The binder covers a surface of the YARHG domain-containing protein from Hyphomicrobiales where a hydrophobic patch of phenylalanine, isoleucine and leucine lies among polar groups and several arginines.

The target sequence is: MADQPCDQLWQQRNSIFKAGGYCFRTPRAIAAFGNAGCKYDNILDVPLSARDRQVVNDIQRIERIKACPR

The starting design is a 77-residue minibinder: MSKKEQLLDMLKRVAKEFGAEFAFKLAEEFVKEIESEDEKKEKAKEFYEEVSKISPKASPEMYETMINNVELILNAD

Folding the sequences together gives this model.
């Protein structure tokens, strides 16, 4: 995971939120994933399993360590 | 919802569940820069000691959980 490019980490993290029904608000995410059928405007309302929450937290830590663009 | 709106919503929920003083203590924490895991652990201990006096629901893990939630909002796409 730490050796993956920043875009791949970004895609992995946001694919979890897409599957959970998050309504993306940035043009990059809307272009990559779309908003059809989305349910949640607040990212904290997206229902994530304990496993998915841990995966998201790990990806965010690595993105921060790698100084990935925001 | 904007990142600002999501942060305010999170703080409102914290205030409703744990009280306004708890929410203010949490808000003070996320304006700080934390540069190391050792510093984060020390602040988590300090936070728990303060908020356990305010709320019986306080737990040792709360600081890290709540700061992770803030990071999630700040990175939201």
């Amino acid at each position: 995971m730490a050796d993956q490019p920043c875009d791949q980490l970004w895609q992995q993290r946001n694919s979890i939120f897409k599957a959970g029904g998050y309504c993306f608000r940035t043009p990059r995410a809307i272009a990559a994933f779309g908003n059809a059928g989305c349910k949640y405007d607040n990212i904290l309302d997206v229902p994530l399993s304990a496993r998915d929450r841990q995966v998201v937290n790990d990806i965010q830590r690595i993105e921060r360590i790698k100084a990935c663009p925001r | 919802m904007s990142k600002k709106e999501q942060l305010l919503d999170m703080l409102k929920r914290v205030a409703k569940e744990f009280g306004a003083e708890f929410a203010f203590k949490l808000a003070e924490e996320f304006v700080k820069e934390i540069e190391s895991e050792d510093e984060k652990k020390e602040k988590a201990k300090e936070f728990y000691e303060e908020v356990s006096k305010i709320s019986p629901k306080a737990s040792p893990e709360m600081y890290e959980t709540m700061i992770n939630n803030v990071e999630l909002i700040l990175n939201a796409d």

All structures and effects on binding described here are computed predictions, and none has been measured.

At the start, binder residues Met10, Asn69, Leu72 and Ile73 gather around target Leu44. The binder's first helix also meets target Asn42 and Asp45, while its C-terminal Asp77 sits among target Trp10, Arg13, Asn14 and Thr26. Each design is made from, and compared with, the best one so far, called the template.

With valine in place of Ile73 and glutamate in place of Ala76, the design ranks far worse. The original residues rest against target Leu44 and Ile43, respectively, and the mutant cannot be placed reliably on the target. Shortening one hydrophobic side chain and bringing a charge to this patch could both be costly, but their effects cannot be separated.

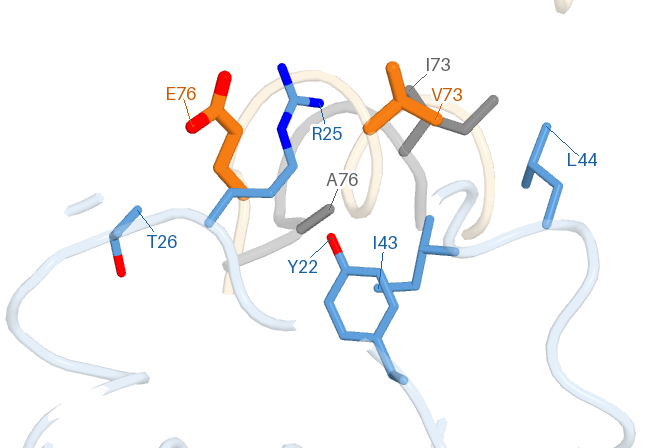
Valine in place of Ile73 and glutamate in place of Ala76, with old side chains gray, new ones orange and target residues, including Ile43 and Leu44, blue. Each close-up shows one of several predicted models, with close polar atoms joined by dashes; the text follows the consensus of the predictions, so the two can differ.

Glutamate in place of Arg13, together with leucine in place of Asn68, gives a predicted loss. In the template, binder Arg13 forms a salt bridge with target Asp45, whereas Asn68 only grazes target Asn57 and Gln60. The mutant's binding mode is uncertain, although turning an attractive charge pair into a repulsive one is a plausible cause.

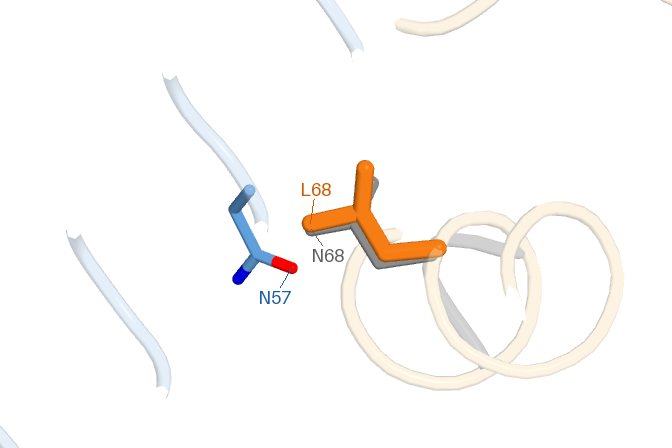
Leucine in place of Asn68, beside target Asn57.

Methionine in place of Gln6, in the first helix, ranks better. Glutamine lies against target Asn42 and hydrogen-bonds to the backbone of Ile43. Methionine gives up that bond and packs against both residues, suggesting that nonpolar contact is worth more at this edge of the patch. This design becomes the template.

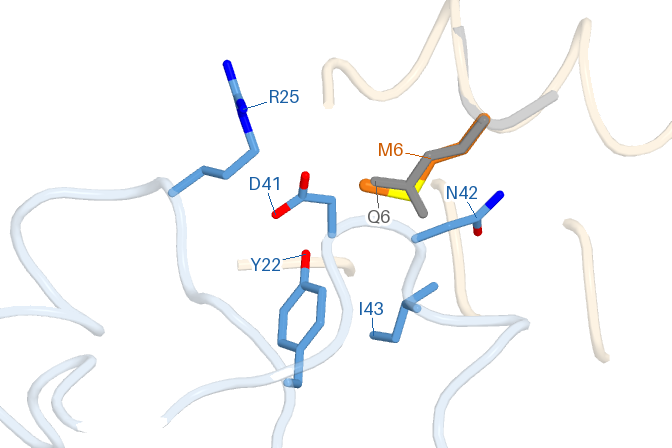
Methionine in place of Gln6, with target Tyr22, Asn42 and Ile43.

Glutamine in place of Asn75, in the fourth helix, leaves the ranking about the same. The longer amide keeps the hydrogen bond to target Gln60, and a backbone hydrogen bond to target Arg13 gives way to packing. The exchange appears even, and Asn75 stays.

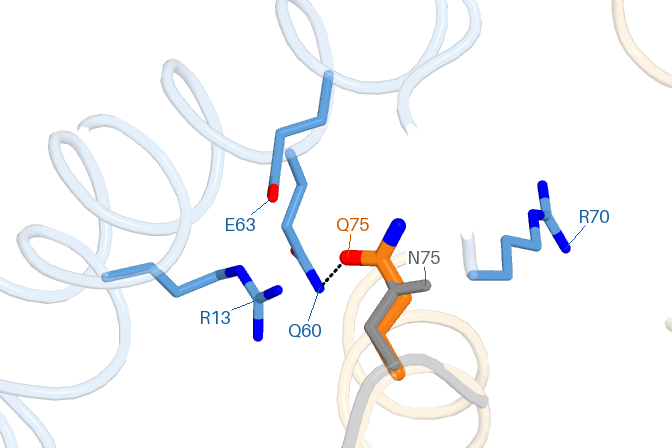
Glutamine in place of Asn75, with target Arg13 and Gln60.

Threonine in place of binder Arg13 produces a large predicted loss. The short, neutral side chain loses the salt bridge to target Asp45 and finds no other lasting partner. The contacts of binder Met1 with target Asp41 and of binder Asp9 with target Asn42 also disappear, so the arginine may anchor this whole stretch of the binder.

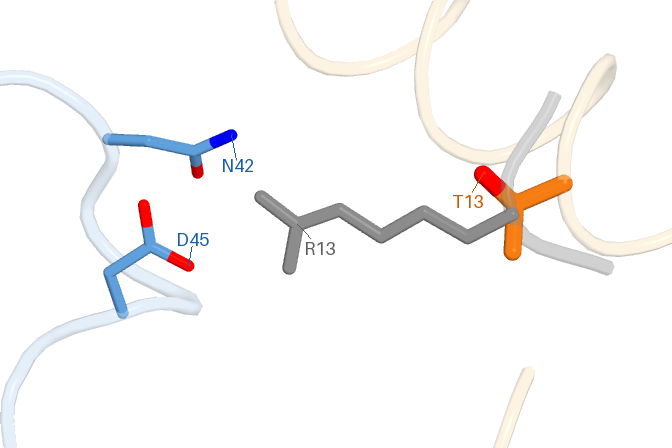
Threonine in place of binder Arg13, with target Asn42 and Asp45.

A design carrying valine in place of Ser2 and arginine in place of Lys40 ranks worse. Ser2, near the N-terminus, only brushes target Arg25, and Lys40, in the third helix, has no stable contact in the template. Neither replacement engages the target. Binder Met1 loses its packing against target Asp41 and Asn42, and Met6 leaves Asn42, but which mutation is responsible is unclear.

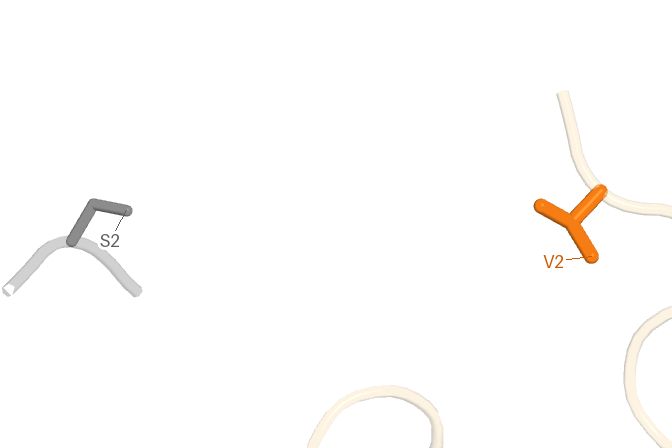
Valine in place of Ser2, with the old binder superimposed on the new pose and no target residue near enough to draw.

Tyrosine in place of Asn68, in the fourth helix, brings a predicted loss. The ring preserves the packing against target Asn57, and the residue adds a hydrogen bond to the backbone of target Arg53. These contacts do not explain the result, and they show that an extra hydrogen bond need not improve a design.

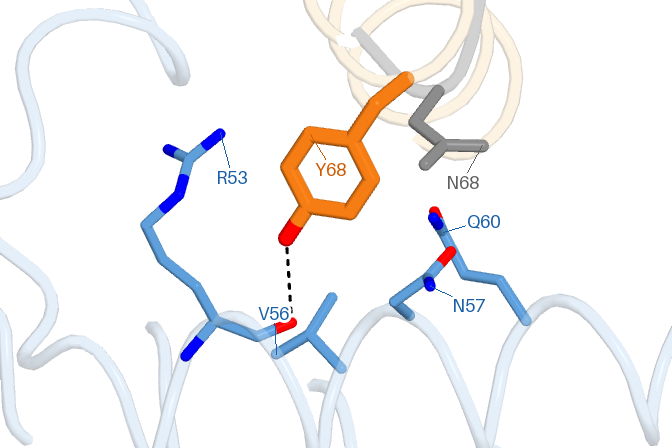
Tyrosine in place of Asn68, with target Arg53 and Asn57.

Combining valine in place of Met6 with serine in place of Glu71 ranks far worse. In the template, Met6 touches target Asn42 and Ile43, while Glu71 lies against target Gln60 and pairs with Arg64. Both replacements are shorter and may fail to reach these partners, but the modelled complex is too uncertain to confirm this.

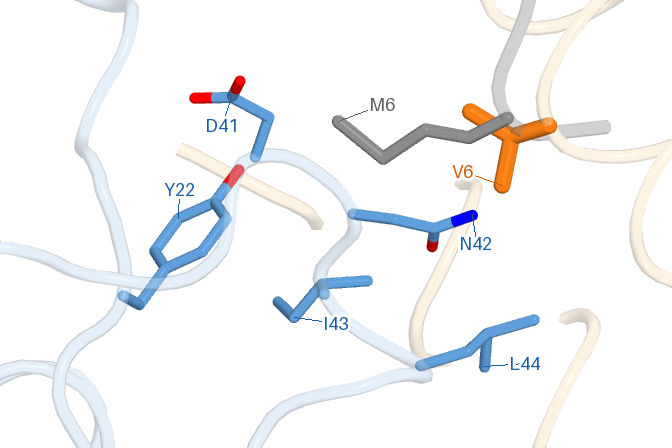
Valine in place of Met6, with target Asn42, Ile43 and Leu44.

A large predicted loss follows from phenylalanine in place of Ala76. The alanine, just beyond the fourth helix, sits against target Ile43, and no dependable arrangement emerges for the mutant. Because phenylalanine is also hydrophobic, the likely problem is a lack of room for its ring.

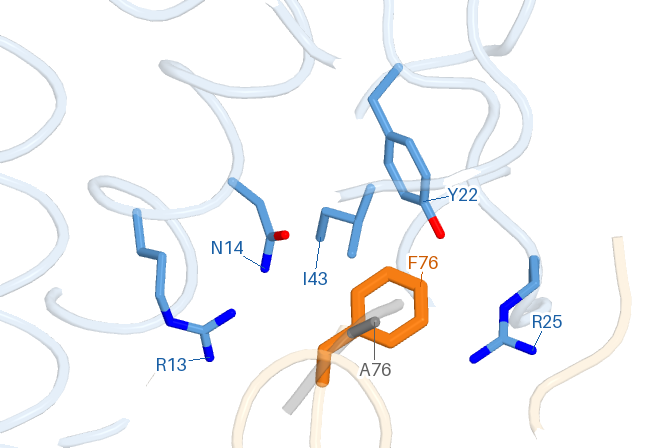
Phenylalanine in place of Ala76, with target Tyr22, Arg25 and Ile43.

Methionine in place of Lys40 yields a predicted gain. Neither side chain holds a steady contact with the target, but the lysine lies near target Arg64 in the starting model, so removing its charge may ease repulsion. Elsewhere, binder Glu37 gains a salt bridge to target Arg70 and Asn75 settles against target Gln60, while Met6, Glu71 and Leu72 each lose some packing. Met40 joins Met6 in the template.

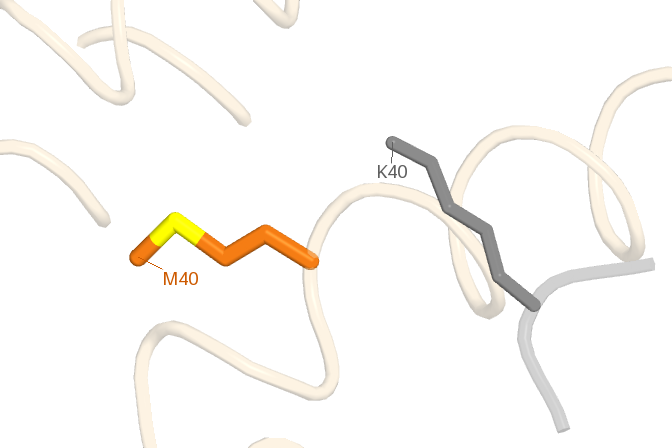
Methionine in place of Lys40, with the old binder overlaid on the new pose and no target residue within drawing range.

With serine in place of Asp9, in the first helix, the ranking is essentially unchanged. The hydrogen bond to target Asn42 fades to a marginal contact, and binder Glu37 loses its salt bridge. New packing of Met6 against target Asn42 and of Leu72 against target Leu44 may compensate. Asp9 seems dispensable but remains in the template.

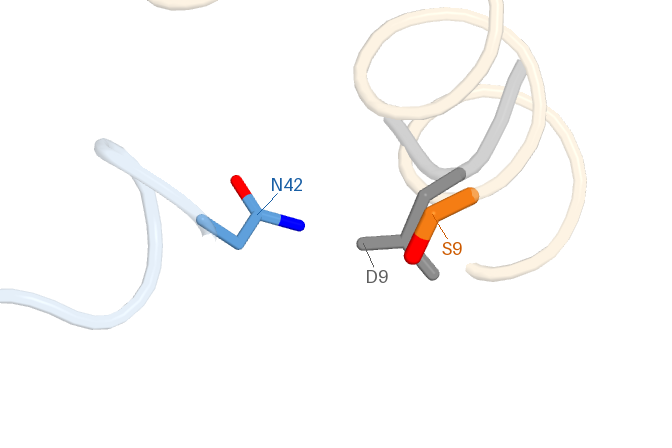
Serine in place of Asp9, beside target Asn42.

Phenylalanine in place of Asp38, in the third helix, ranks far worse. The aspartate has no persistent target partner, and the ring only skims target Arg64. Binder Asn75 loses some packing while Met6, Glu71 and Leu72 regain some, so the contacts offer little explanation. Removing a negative charge near an arginine-rich surface is one possible cause.

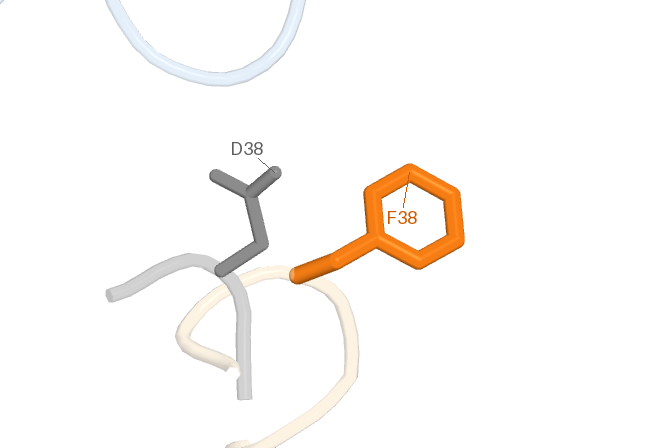
Phenylalanine in place of Asp38, with the old binder superimposed on the new pose and no target residue close enough to show.

Lysine in place of Glu71 gives neither a clear predicted gain nor a loss. The salt bridge to target Arg64 disappears, leaving a faint contact with Gln60, and binder Asp77 adds packing against target Asn14. Tolerance of a charge reversal suggests that this bridge contributes little. The template keeps Glu71.

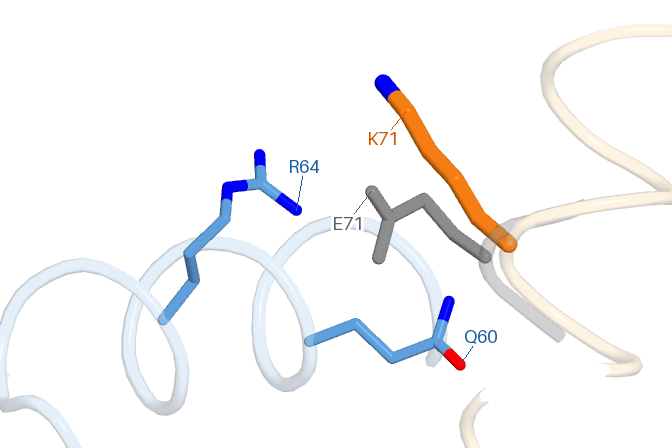
Lysine in place of Glu71, with target Gln60 and Arg64.

Asparagine in place of Asp9, paired with aspartate in place of Glu71, ranks about level with the template. The shorter acid still reaches target Arg64, whereas Asn9 loses the hydrogen bond to target Asn42. The result agrees with the single mutations at both positions, and neither change is carried forward.

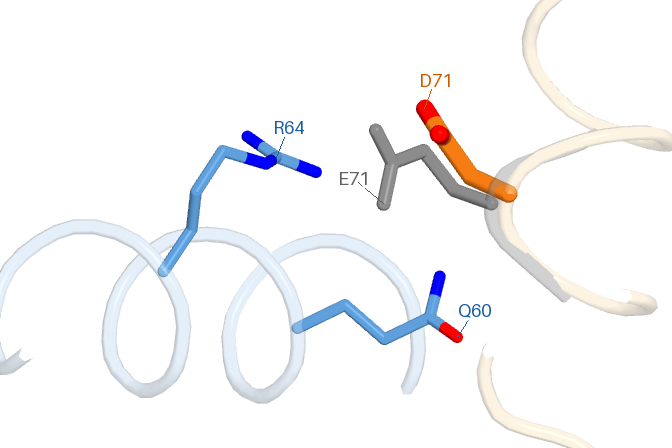
Aspartate in place of Glu71, with target Gln60 and Arg64.

Glutamine in place of Met6 and glutamate in place of Asn69 together cause a large predicted loss. Gln6 makes only glancing contacts where methionine packs against target Ile43. Glu69 still touches target Leu44 but sets a charge against that nonpolar side chain, and binder Asp9 now lies near the like-charged target Asp45. Undoing the earlier gain at position 6 probably accounts for part of the loss.

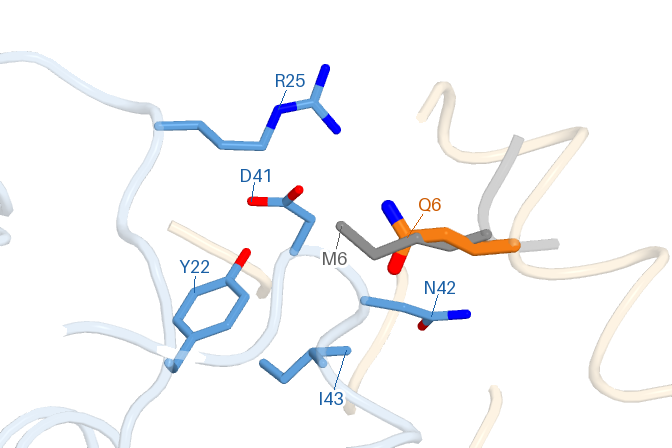
Glutamine in place of Met6, with target Arg25, Asn42 and Ile43.

The design with arginine in place of Asp77 ranks far worse. The aspartate hydrogen-bonds to target Trp10, Asn14 and Thr26 and forms a salt bridge with target Arg13. Arginine retains the backbone-to-backbone bonds with target Arg25 and Thr26, but loses that side-chain network and reaches toward target Arg70. A site lined with hydrogen-bond donors and positive charge appears to suit a short acid far better than a long base.

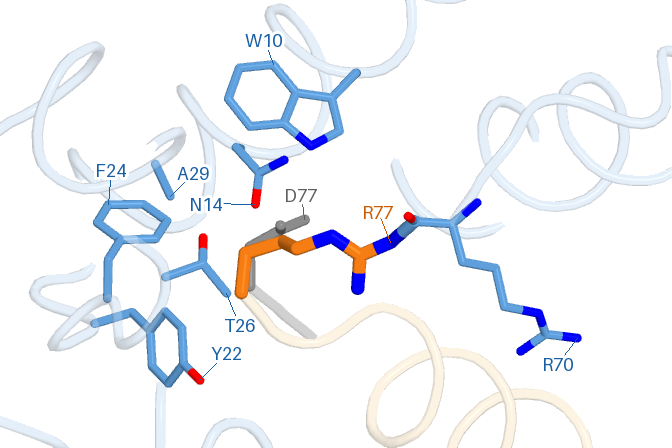
Arginine in place of Asp77, with target Trp10, Asn14, Thr26 and Arg70.

With lysine in place of Glu35 and methionine in place of Leu72, the design ranks better. Position 35, in a loop, has no stable target contact before or after. Leu72 meets the hydrophobic patch only loosely in the template, whereas the longer, more flexible methionine packs against target Phe17 and Ile43. Binder Asn68 also gains contact with target Asn57, while Asn75 releases target Gln60. Improved packing is the likelier explanation, although neither mutation is tested alone. Both enter the template.

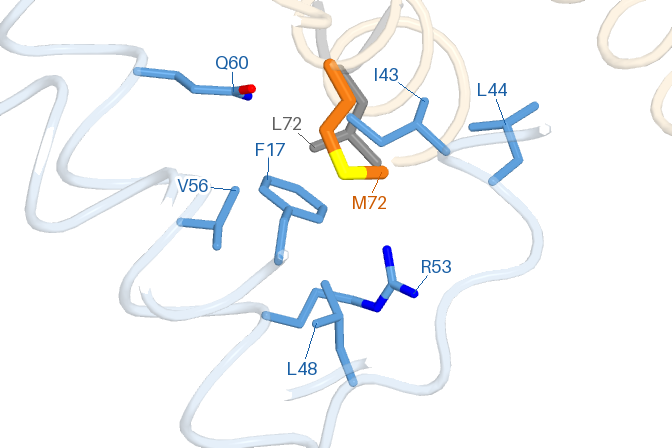
Methionine in place of Leu72, with target Phe17, Ile43 and Leu44.

Phenylalanine in place of Asn75 makes no appreciable difference to the ranking. The backbone hydrogen bond and packing with target Arg13 persist, and the ring spreads across target Gln60, Glu63, Arg64 and Arg70. These neighbours are polar or charged, which may be why the broader contact brings no benefit. Asn75 is retained.

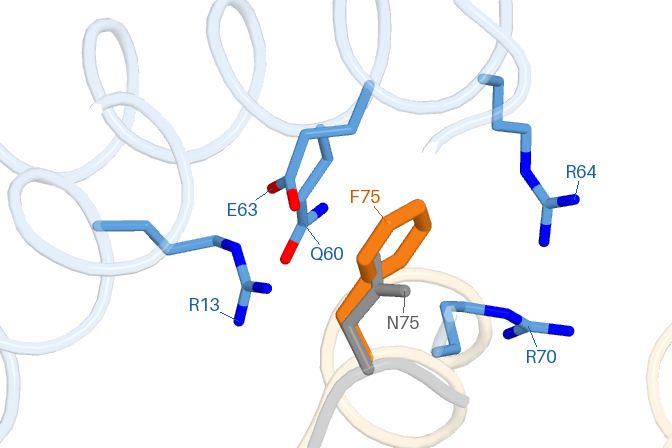
Phenylalanine in place of Asn75, with target Arg13, Gln60, Glu63, Arg64 and Arg70.

Methionine in place of Lys41, along with isoleucine in place of Ala76, results in a predicted loss. Met41 removes a positive charge near target Arg64 and makes no lasting contact. Ile76 keeps touching target Ile43 and extends to Arg25. Crowding at position 76 would fit the other designs with larger residues there, but a cost from Met41 cannot be excluded.

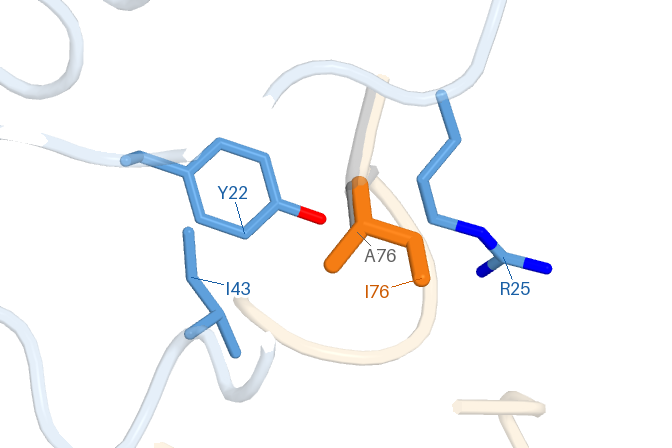
Isoleucine in place of Ala76, with target Tyr22, Arg25 and Ile43.

The best design overall carries methionine in place of Gln6, Lys40 and Leu72, and lysine in place of Glu35. It ranks far better than the starting design, and its interface is predicted with confidence.

Its sequence is: MSKKEMLLDMLKRVAKEFGAEFAFKLAEEFVKEIKSEDEMKEKAKEFYEEVSKISPKASPEMYETMINNVEMILNAD

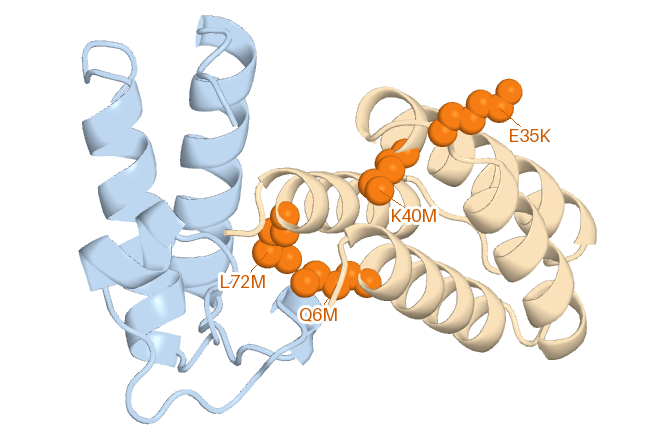
The whole final complex, with the target pale blue, the binder pale orange and the side chains that differ from the start shown as orange spheres.

The predictions favor a binder that covers target Phe17, Ile43 and Leu44 with nonpolar side chains and holds a charged anchor on either side. Methionine suits binder position 6 and probably position 72, while Met10, Asn69 and Ile73 surround target Leu44. The anchors are binder Arg13, whose long, basic side chain reaches target Asp45, and binder Asp77, whose short acid fits among target Trp10, Asn14 and Thr26. Position 76 fares best as a small alanine. On the third helix, near the target's arginines, neutral methionine is preferred at position 40 and aspartate is preferred over phenylalanine at position 38, although neither makes a steady contact.

Binder positions 9, 71 and 75 tolerate the single mutations tried, without predicted gain. The changes to avoid are removing or reversing either anchor's charge, enlarging Ala76, placing tyrosine at position 68 and, probably, giving position 6 a shorter or more polar side chain.